Client: What are the two sequences?

Consultant: The target is a DUF1883 domain-containing protein from Budvicia aquatica, possibly just one domain of it. The binder is a nanobody of 121 residues. Residues in both are numbered sequentially along the chain shown.

Target: MTHLHKRIHLYKGDNVEVSCTHECTVLLVDDVNYGRYRKDLKFNHVGGGGFFKELPVTLITPRDGQWNVVLFLSDIHRSSGHNESITVTPAGTPTPT

Starting binder: QVQLVESGGGLVQAGGSLRLSCTASGYGYDIRRMAWYRQAPGKERELVAAININGIINYADSVKGRFTISRDNTKNTVSLQMDSLKPEDTAVYYCNAKVFNLILPRFEDFWGQGTQVTVSS

Here is the predicted structure of the unmutated complex.
């Protein structure tokens, strides 16, 4: 079941780190493909999304634009206590040493 | 994988009623649409009724006003109430589910094995 959707402006190379207590499916989709998903149509996702047994995971933004980070939980975990988080780290930003 | 189990078919007199039920089970799937199709001998399978995750319902014209589809999301069960049955409603009725596979991920279709409905004059 779809359980978290966040629409975010991202830039090429941005890291989208997703954390979730339980196994989940994490997708990064543009607005066109999010619209297709909403209509139960075939759609594309990018940035290395998929089903993950171990989290956190990092998705890589392939180009500038409005993006949708979508998390799905299986029915068996929906009533369990859990937390999700989405953290974006800009590409090309030097980290302080 | 999703498994669909149909029940409620049988023999009934014209003008009578039957209620079909279909329960979906499986792990790693999000059920987006459930539907009933039917196939009479020598004919192509045709849509009878469908209900999607948003509660939008479609009926074939030949069954409007006589058939009612309903859904219980807590049990992943869809039912088809068939009233005012006619001999031309005689067919094998199939449950269909359109799902989103959470693992692959992609949309997929699953079918039940079918249940016979026979309407006698």

Client: Where does the binder sit?

Consultant: Mostly through CDR1 and CDR3. In CDR3, the binder's F100 and F107 rest on a greasy patch around the target's Y37 and F43. I103 meets the target's F51, and P105 covers its T25 and L27. L102 touches the target's F72, and its backbone hydrogen-bonds to T25. In CDR1, R32 forms a salt bridge with the target's D40, Y27 hydrogen-bonds to its E23, and D30 lies against its M1. Everything said here about binding, structures and outcomes alike, is computed from structure predictions, not measured.

Client: Take I to R at position 103. Is this design predicted to bind better than the incumbent, worse, or about the same?

Consultant: I103 is a CDR3 residue resting on the target's F51. The two designs are predicted to be comparable, so the starting design stays the incumbent. R103 still lies against F51 but brings its positive charge near the target's K53, and the binder's Y27 loses its hydrogen bond to E23. Like charges should repel, so the contacts don't explain why the edit costs so little.

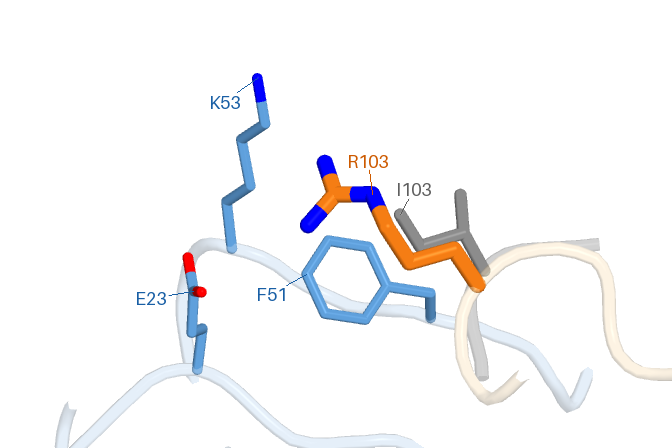
I103R in close-up, with the old side chain gray, the new one orange and the target's E23, F51 and K53 blue. These views use one predicted model apiece and draw its polar contacts as dashes; the discussion ignores those that don't recur across predictions.

Client: Next, two edits together: R to P at position 32 and I to M at position 103. What is the predicted impact on binding strength?

Consultant: In the incumbent, R32 in CDR1 pairs with the target's D40, and I103 covers F51. Predicted binding strength decreases, by a large margin, and the incumbent stays. The model finds no placement it trusts, so there are no new contacts to read. Proline has no charge to offer D40, which may contribute, but with two edits made at once neither can be blamed.

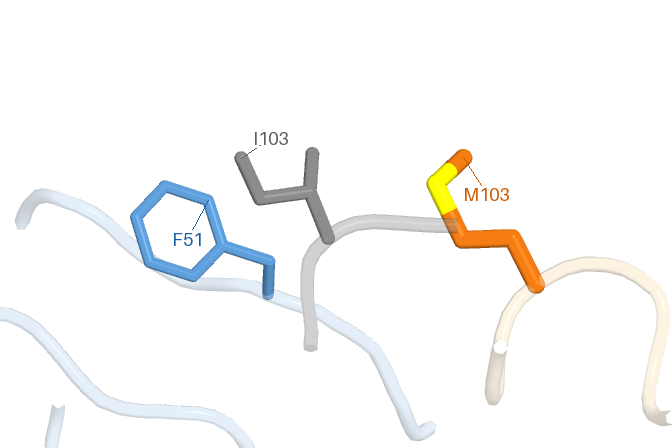
I103M laid onto the earlier design's pose, with the target's F51.

Client: F to Y at position 107. Gain, loss or neutral?

Consultant: F107, in CDR3, packs against the target's Y37, D40, L41 and F43. The prediction is a loss, and a large one; the incumbent is unchanged. Here too the model gives no reliable pose. Tyrosine is phenylalanine plus a hydroxyl, so the likely problem is a polar group placed where the ring was buried among largely greasy neighbors.

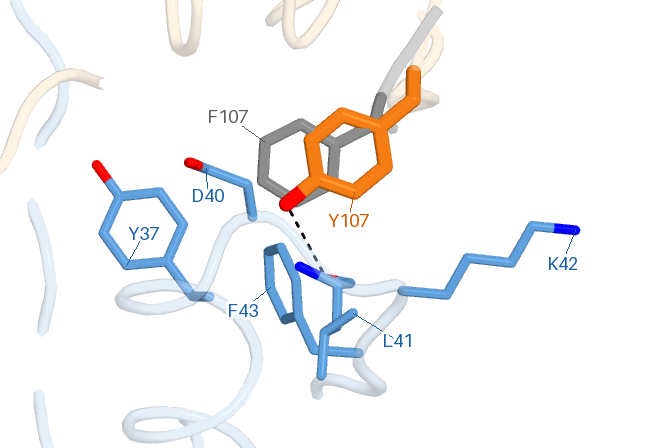
F107Y, with the target's Y37, D40, L41, K42 and F43.

Client: P to I at position 105. Better, worse or comparable?

Consultant: P105 sits in CDR3 against the target's T25 and L27. This design is predicted to be better, and it becomes the incumbent. I105 touches the same two target residues, while the binder's N76, in the framework, picks up a hydrogen bond to the target's D75. The contact list hardly explains the improvement; isoleucine's larger greasy side chain may simply cover L27 more fully.

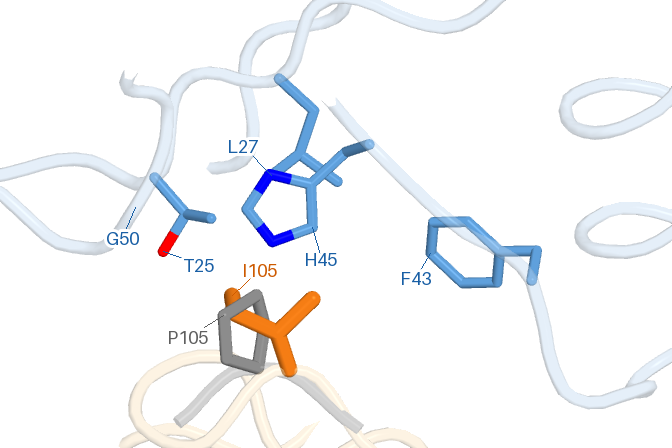
P105I, with the target's T25, L27, F43, H45 and G50.

Client: On that new incumbent, D to N at position 30. What happens to predicted binding strength?

Consultant: D30 is in CDR1, and its one listed contact is with the target's M1. Predicted binding strength increases, and the edit is carried forward. N30 packs against the target's T2 and hydrogen-bonds both to D75 and to the backbone of L73. Nearby, the backbones of the binder's Y29 and I31 also hydrogen-bond to D75, and N76 reaches R78. The likely reason is charge: asparagine can bond to the acidic D75 without adding a second negative charge beside it.

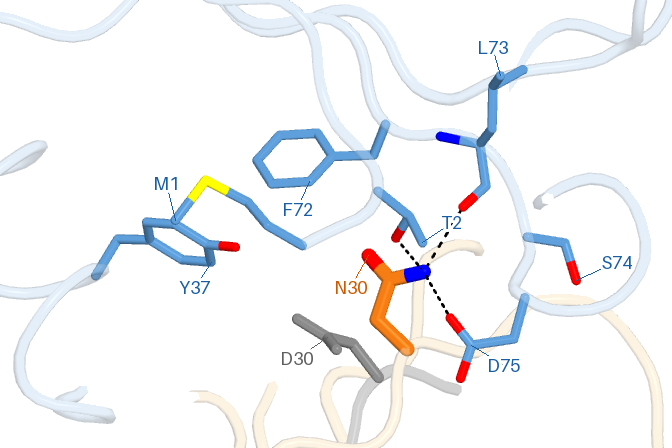
D30N, with the target's M1, T2, Y37, F72, L73, S74 and D75.

Client: L to W at position 102. Gain, loss or neutral?

Consultant: L102, in CDR3, packs against the target's T25, F72, L73 and S74, and its backbone hydrogen-bonds to T25. The prediction is neutral, so the incumbent, with I105 and N30, stays. W102 keeps the backbone bond and adds F51 to its packing. In exchange, the backbones of the binder's G28 and Y29 lose their hydrogen bonds to S74 and D75. The wider aromatic surface probably helps locally, with the CDR1 losses offsetting it.

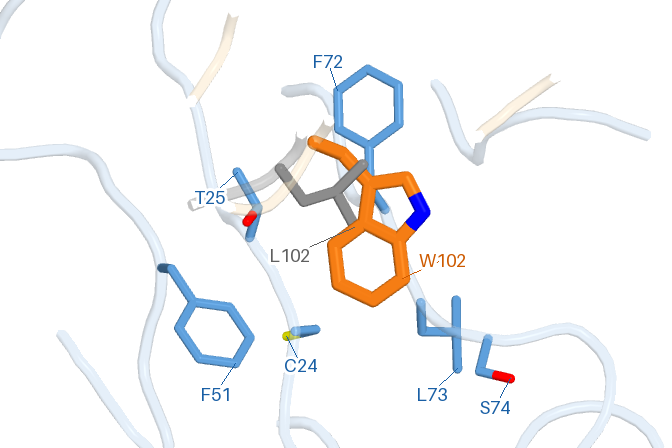
L102W, with the target's C24, T25, F51, F72, L73 and S74.

Client: R to N at position 32, this time alone. Better, worse or comparable?

Consultant: In the incumbent, R32 hydrogen-bonds to the target's Y37, packs on it, and holds a salt bridge with D40. The design is predicted to be worse and is not kept. N32 has only marginal contact with Y37 and D40, and the whole binder shifts. The binder's N52, in CDR2, now hydrogen-bonds to D40 and to the backbone of R38, but Y27 loses its contacts with E23. Trading a charged partner for D40 for a short neutral one is the probable cost.

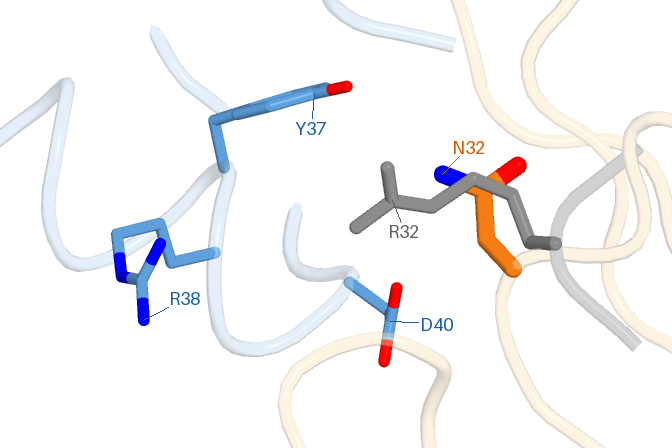
R32N, with the target's Y37, R38 and D40.

Client: F to L at position 107. What is the predicted effect on binding strength?

Consultant: F107 still packs on the target's Y37, D40, L41 and F43. Predicted binding strength decreases greatly, and the incumbent stands. L107 keeps only the contact with D40, and the binder's R32 no longer packs there. Leucine is greasy but smaller and lacks the flat ring, so it probably fills too little of the space between Y37 and F43.

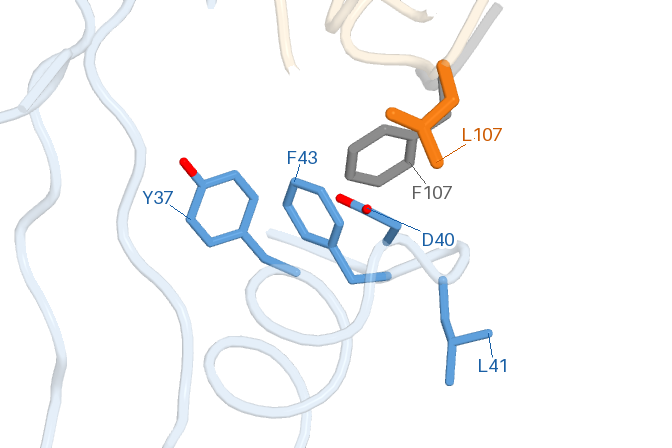
F107L, with the target's Y37, D40, L41 and F43.

Client: F to W at position 107 keeps an aromatic ring. Gain, loss or neutral?

Consultant: The starting contacts are the same four target residues. The prediction is a loss, so F107 remains. W107 still packs on Y37, D40 and L41 and adds a hydrogen bond to the backbone of L41, but it gives up F43. The binder's R32 also loses its packing on Y37 and D40. Tryptophan is bulkier than phenylalanine, and the likeliest reading is that it crowds its neighbors.

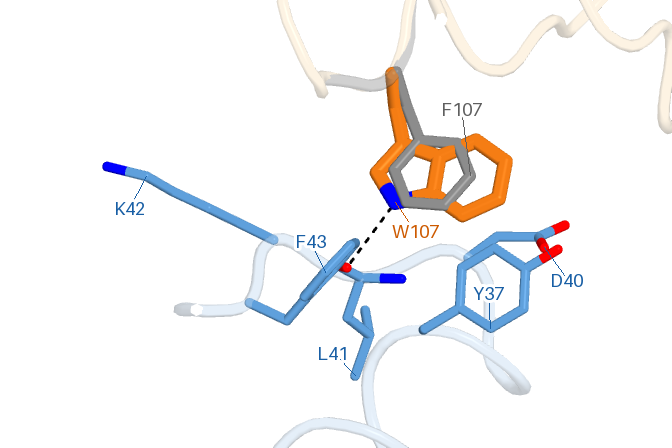
F107W, with the target's Y37, D40, L41, K42 and F43.

Client: F to G at position 100. Better, worse or comparable?

Consultant: F100, in CDR3, packs on the target's Y37, F43 and F72. The design is predicted to be far worse, and the incumbent is unchanged. No dependable pose comes out of the model. Glycine has no side chain, so the aromatic contact with three target rings is simply gone, which is probably reason enough.

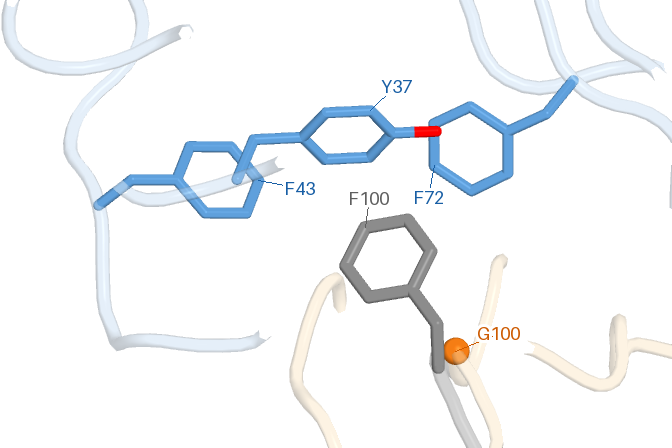
F100G, with the target's Y37, F43 and F72.

Client: Two edits again: R to K at position 32 and L to F at position 102. What is the impact on predicted binding strength?

Consultant: R32 bonds and packs on Y37 and pairs with D40; L102 covers T25, F72, L73 and S74. Predicted binding strength decreases, and neither edit is kept. K32 retains the hydrogen bond to Y37 and the salt bridge with D40 but loses the packing. F102 keeps its contacts and adds F51, while the backbones of the binder's G28 and Y29 lose their bonds to S74 and D75. The contacts don't settle which edit does the harm.

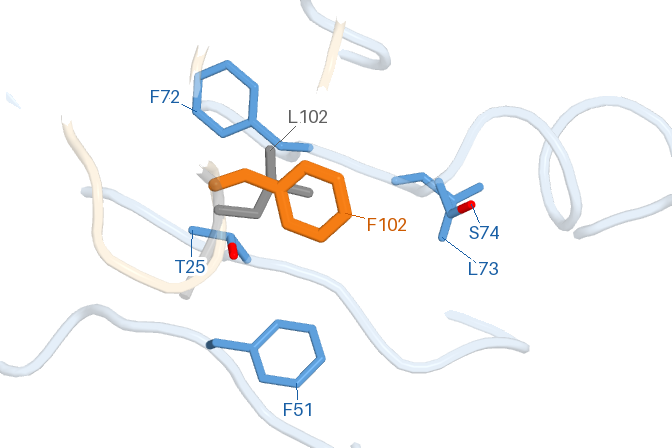
L102F, with the target's T25, F51, F72, L73 and S74.

Client: G to N at position 28. Gain, loss or neutral?

Consultant: G28 is in CDR1, and its backbone hydrogen-bonds to the target's S74. The prediction is neutral, and the incumbent stays. N28 keeps that bond and adds packing on F51, but the neighboring Y27 lets go of E23. The new contact and the lost one may roughly cancel.

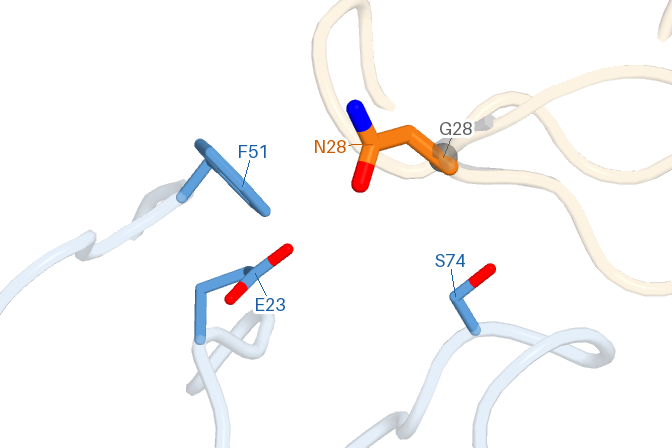
G28N, with the target's E23, F51 and S74.

Client: N to L at position 30. Better, worse or comparable?

Consultant: N30 packs on the target's T2 and hydrogen-bonds to D75 and to the backbone of L73. The design is predicted to be worse, so N30 stays. L30 packs on T2 and F72 but makes neither hydrogen bond, and the backbone bonds from Y29 and I31 to D75 vanish too. A greasy side chain cannot satisfy the acidic D75, which is the likely cost.

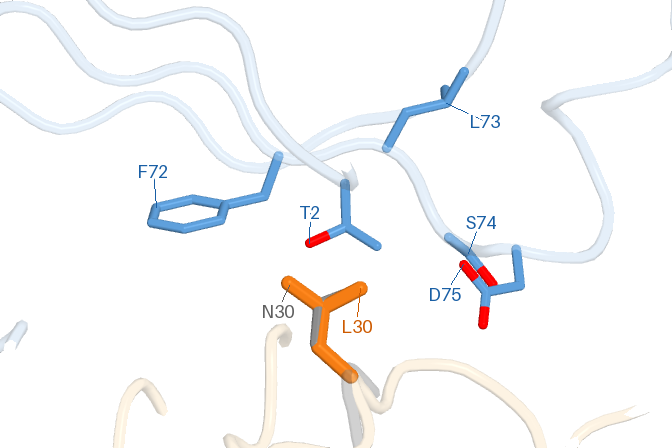
N30L, with the target's T2, F72, L73, S74 and D75.

Client: F to Y at position 107 again, now on the incumbent with I105 and N30. What happens to predicted binding strength?

Consultant: F107 has the same four target neighbors as before. Predicted binding strength decreases, though less drastically than on the starting design, and F107 is retained. This time there is a pose to read: Y107 hydrogen-bonds to the backbone of Y37 and packs on D40 and L41, but its packing on Y37 and F43 is gone. The added hydroxyl probably draws the ring toward a polar contact at the expense of the greasy ones.

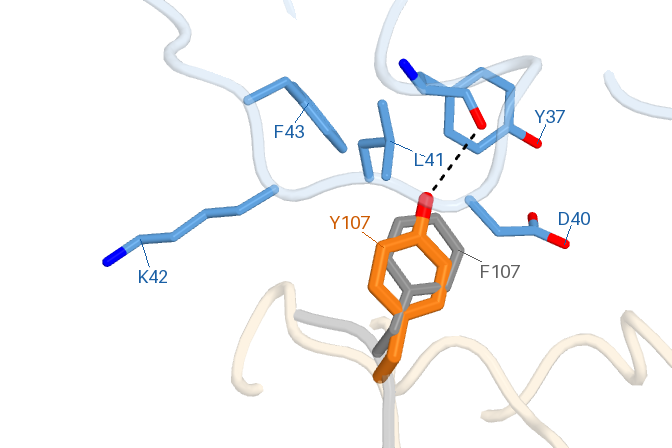
F107Y on the later incumbent, with the target's Y37, D40, L41, K42 and F43.

Client: N to R at position 30. Gain, loss or neutral?

Consultant: N30 has its two hydrogen bonds, to D75 and to the backbone of L73, plus packing on T2. The prediction is a loss, and the incumbent stands. R30 keeps the bond to the L73 backbone and packs on F72, L73 and D75, but the hydrogen bond to D75 is absent. An arginine beside an acid might sound attractive, yet no salt bridge appears; its longer side chain may fit this spot less well than the compact asparagine.

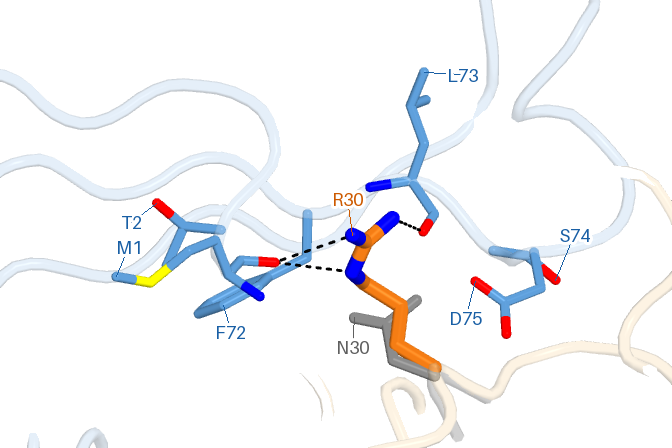
N30R, with the target's M1, T2, F72, L73, S74 and D75.

Client: Now R to N at position 32 together with L to W at position 102. Better, worse or comparable?

Consultant: R32 holds Y37 and D40; L102 covers T25, F72, L73 and S74. The pair is predicted to be better, and both edits are carried forward. N32 again has little contact, and the binder shifts as it does with R32N alone, bringing N52 to D40 and to the backbone of R38. W102 now packs on M1, C24, F51, F72, L73 and S74 and keeps its backbone bond to T25. Since N32 alone is predicted worse and W102 alone neutral, the benefit belongs to the combination. Perhaps the shifted pose gives the large tryptophan more surface to cover.

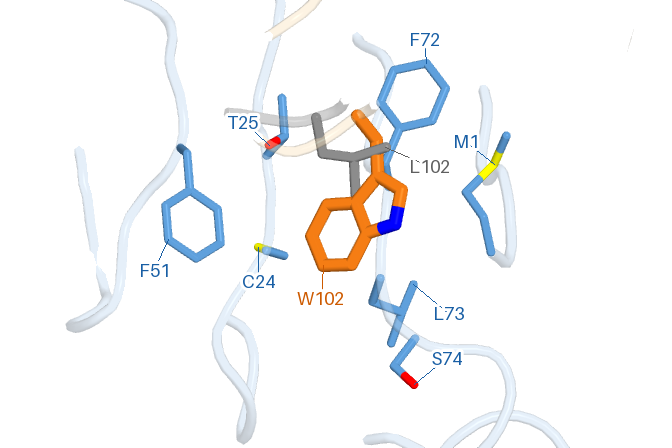
L102W in the paired design, with the target's M1, C24, T25, F51, F72, L73 and S74.

Client: On that incumbent, N to E at position 32 and I to L at position 103. What is the impact on predicted binding strength?

Consultant: N32 only grazes Y37 and D40, and I103 covers F51. Predicted binding strength decreases sharply, and the incumbent stays. E32 hydrogen-bonds to the backbone of M1 but puts a negative charge near the acidic D40; L103 still rests on F51. Elsewhere, the binder's N52 loses packing on D40, I56 on K39 and F100 on M1. Repulsion at D40 is a plausible cause, but the two edits are not separated.

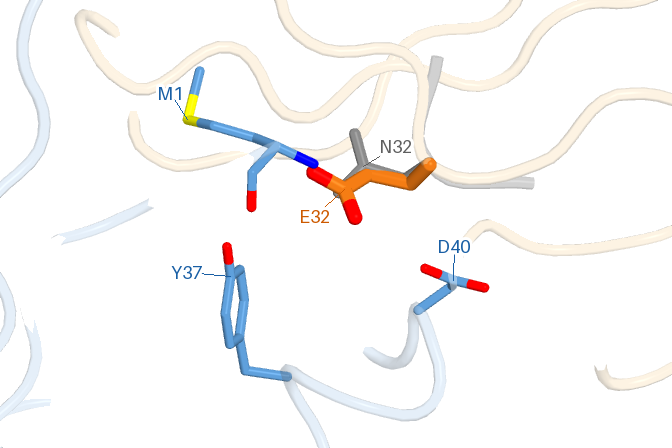
N32E, with the target's M1, Y37 and D40.

Client: F to I at position 107. Gain, loss or neutral?

Consultant: F107 still packs on Y37, D40, L41 and F43. The prediction is a loss, a large one, and F107 stays. The model offers no pose worth interpreting. Isoleucine is greasy but has no ring, so it probably cannot replace the aromatic packing.

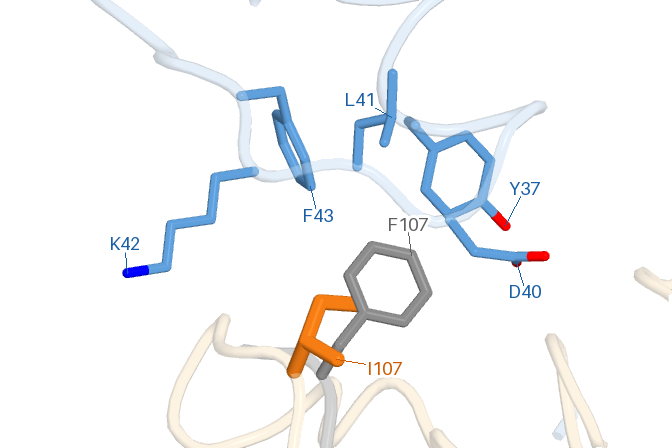
F107I, with the target's Y37, D40, L41, K42 and F43.

Client: F to M at position 100. Better, worse or comparable?

Consultant: F100 now packs on the target's M1, Y37, F43 and F72. The design is predicted to be worse, so F100 is kept. M100 holds on to Y37 and F43 but loses M1 and F72, and the binder's W102 also lets go of M1. I105 gains F43 and H45, which evidently doesn't compensate. Methionine is greasy but lacks a ring, the probable weakness among these aromatics.

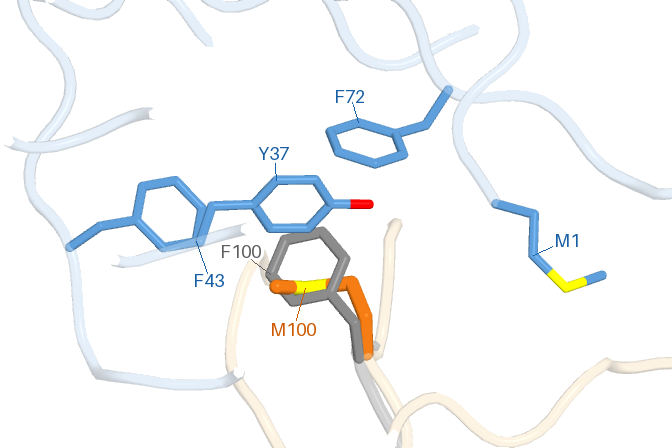
F100M, with the target's M1, Y37, F43 and F72.

Client: Which design is best overall?

Consultant: The one carrying P105I, D30N, R32N and L102W, which is predicted to bind far better than the starting design. Its modelled interface is confident, though whether it binds in reality is unknown.

Final binder: QVQLVESGGGLVQAGGSLRLSCTASGYGYNINRMAWYRQAPGKERELVAAININGIINYADSVKGRFTISRDNTKNTVSLQMDSLKPEDTAVYYCNAKVFNWILIRFEDFWGQGTQVTVSS

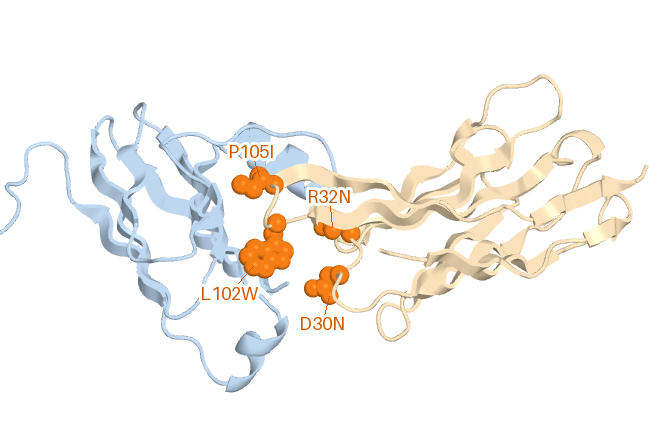
The whole final complex, target pale blue and binder pale orange, with the side chains that differ from the start as orange spheres.

Client: So what does this target want from a binder?

Consultant: Above all, the predictions favor phenylalanine at 107 and 100, against the patch around the target's Y37 and F43. At 107, L and I fall far short, and W and Y, though aromatic, also lose. At 100, removing the side chain is severe, and M is a poorer substitute.

At 30, they favor a small, neutral, hydrogen-bonding side chain facing D75 and the L73 backbone: N is preferred to D, L and R.

Positions 32 and 102 should be considered together. With L102, R32 is preferred to N32; with W102, N32 does well. W102 then offers a broad aromatic surface to M1, F51 and F72. A negative charge at 32, near D40, looks unwise, though E was tried only alongside another edit.

At 105, a greasy I is favored over P beside T25 and L27. Position 103 rests on F51 and tolerates R in the starting design; M and L there were never tested alone, so they remain open. Position 28 accepts N without clear benefit.

In the final model, N52 and N54 in CDR2 also hydrogen-bond around R38 and D40, and R33 and K98 lie against D40. None of those four was varied, so keeping them is a sensible default, not a tested lesson.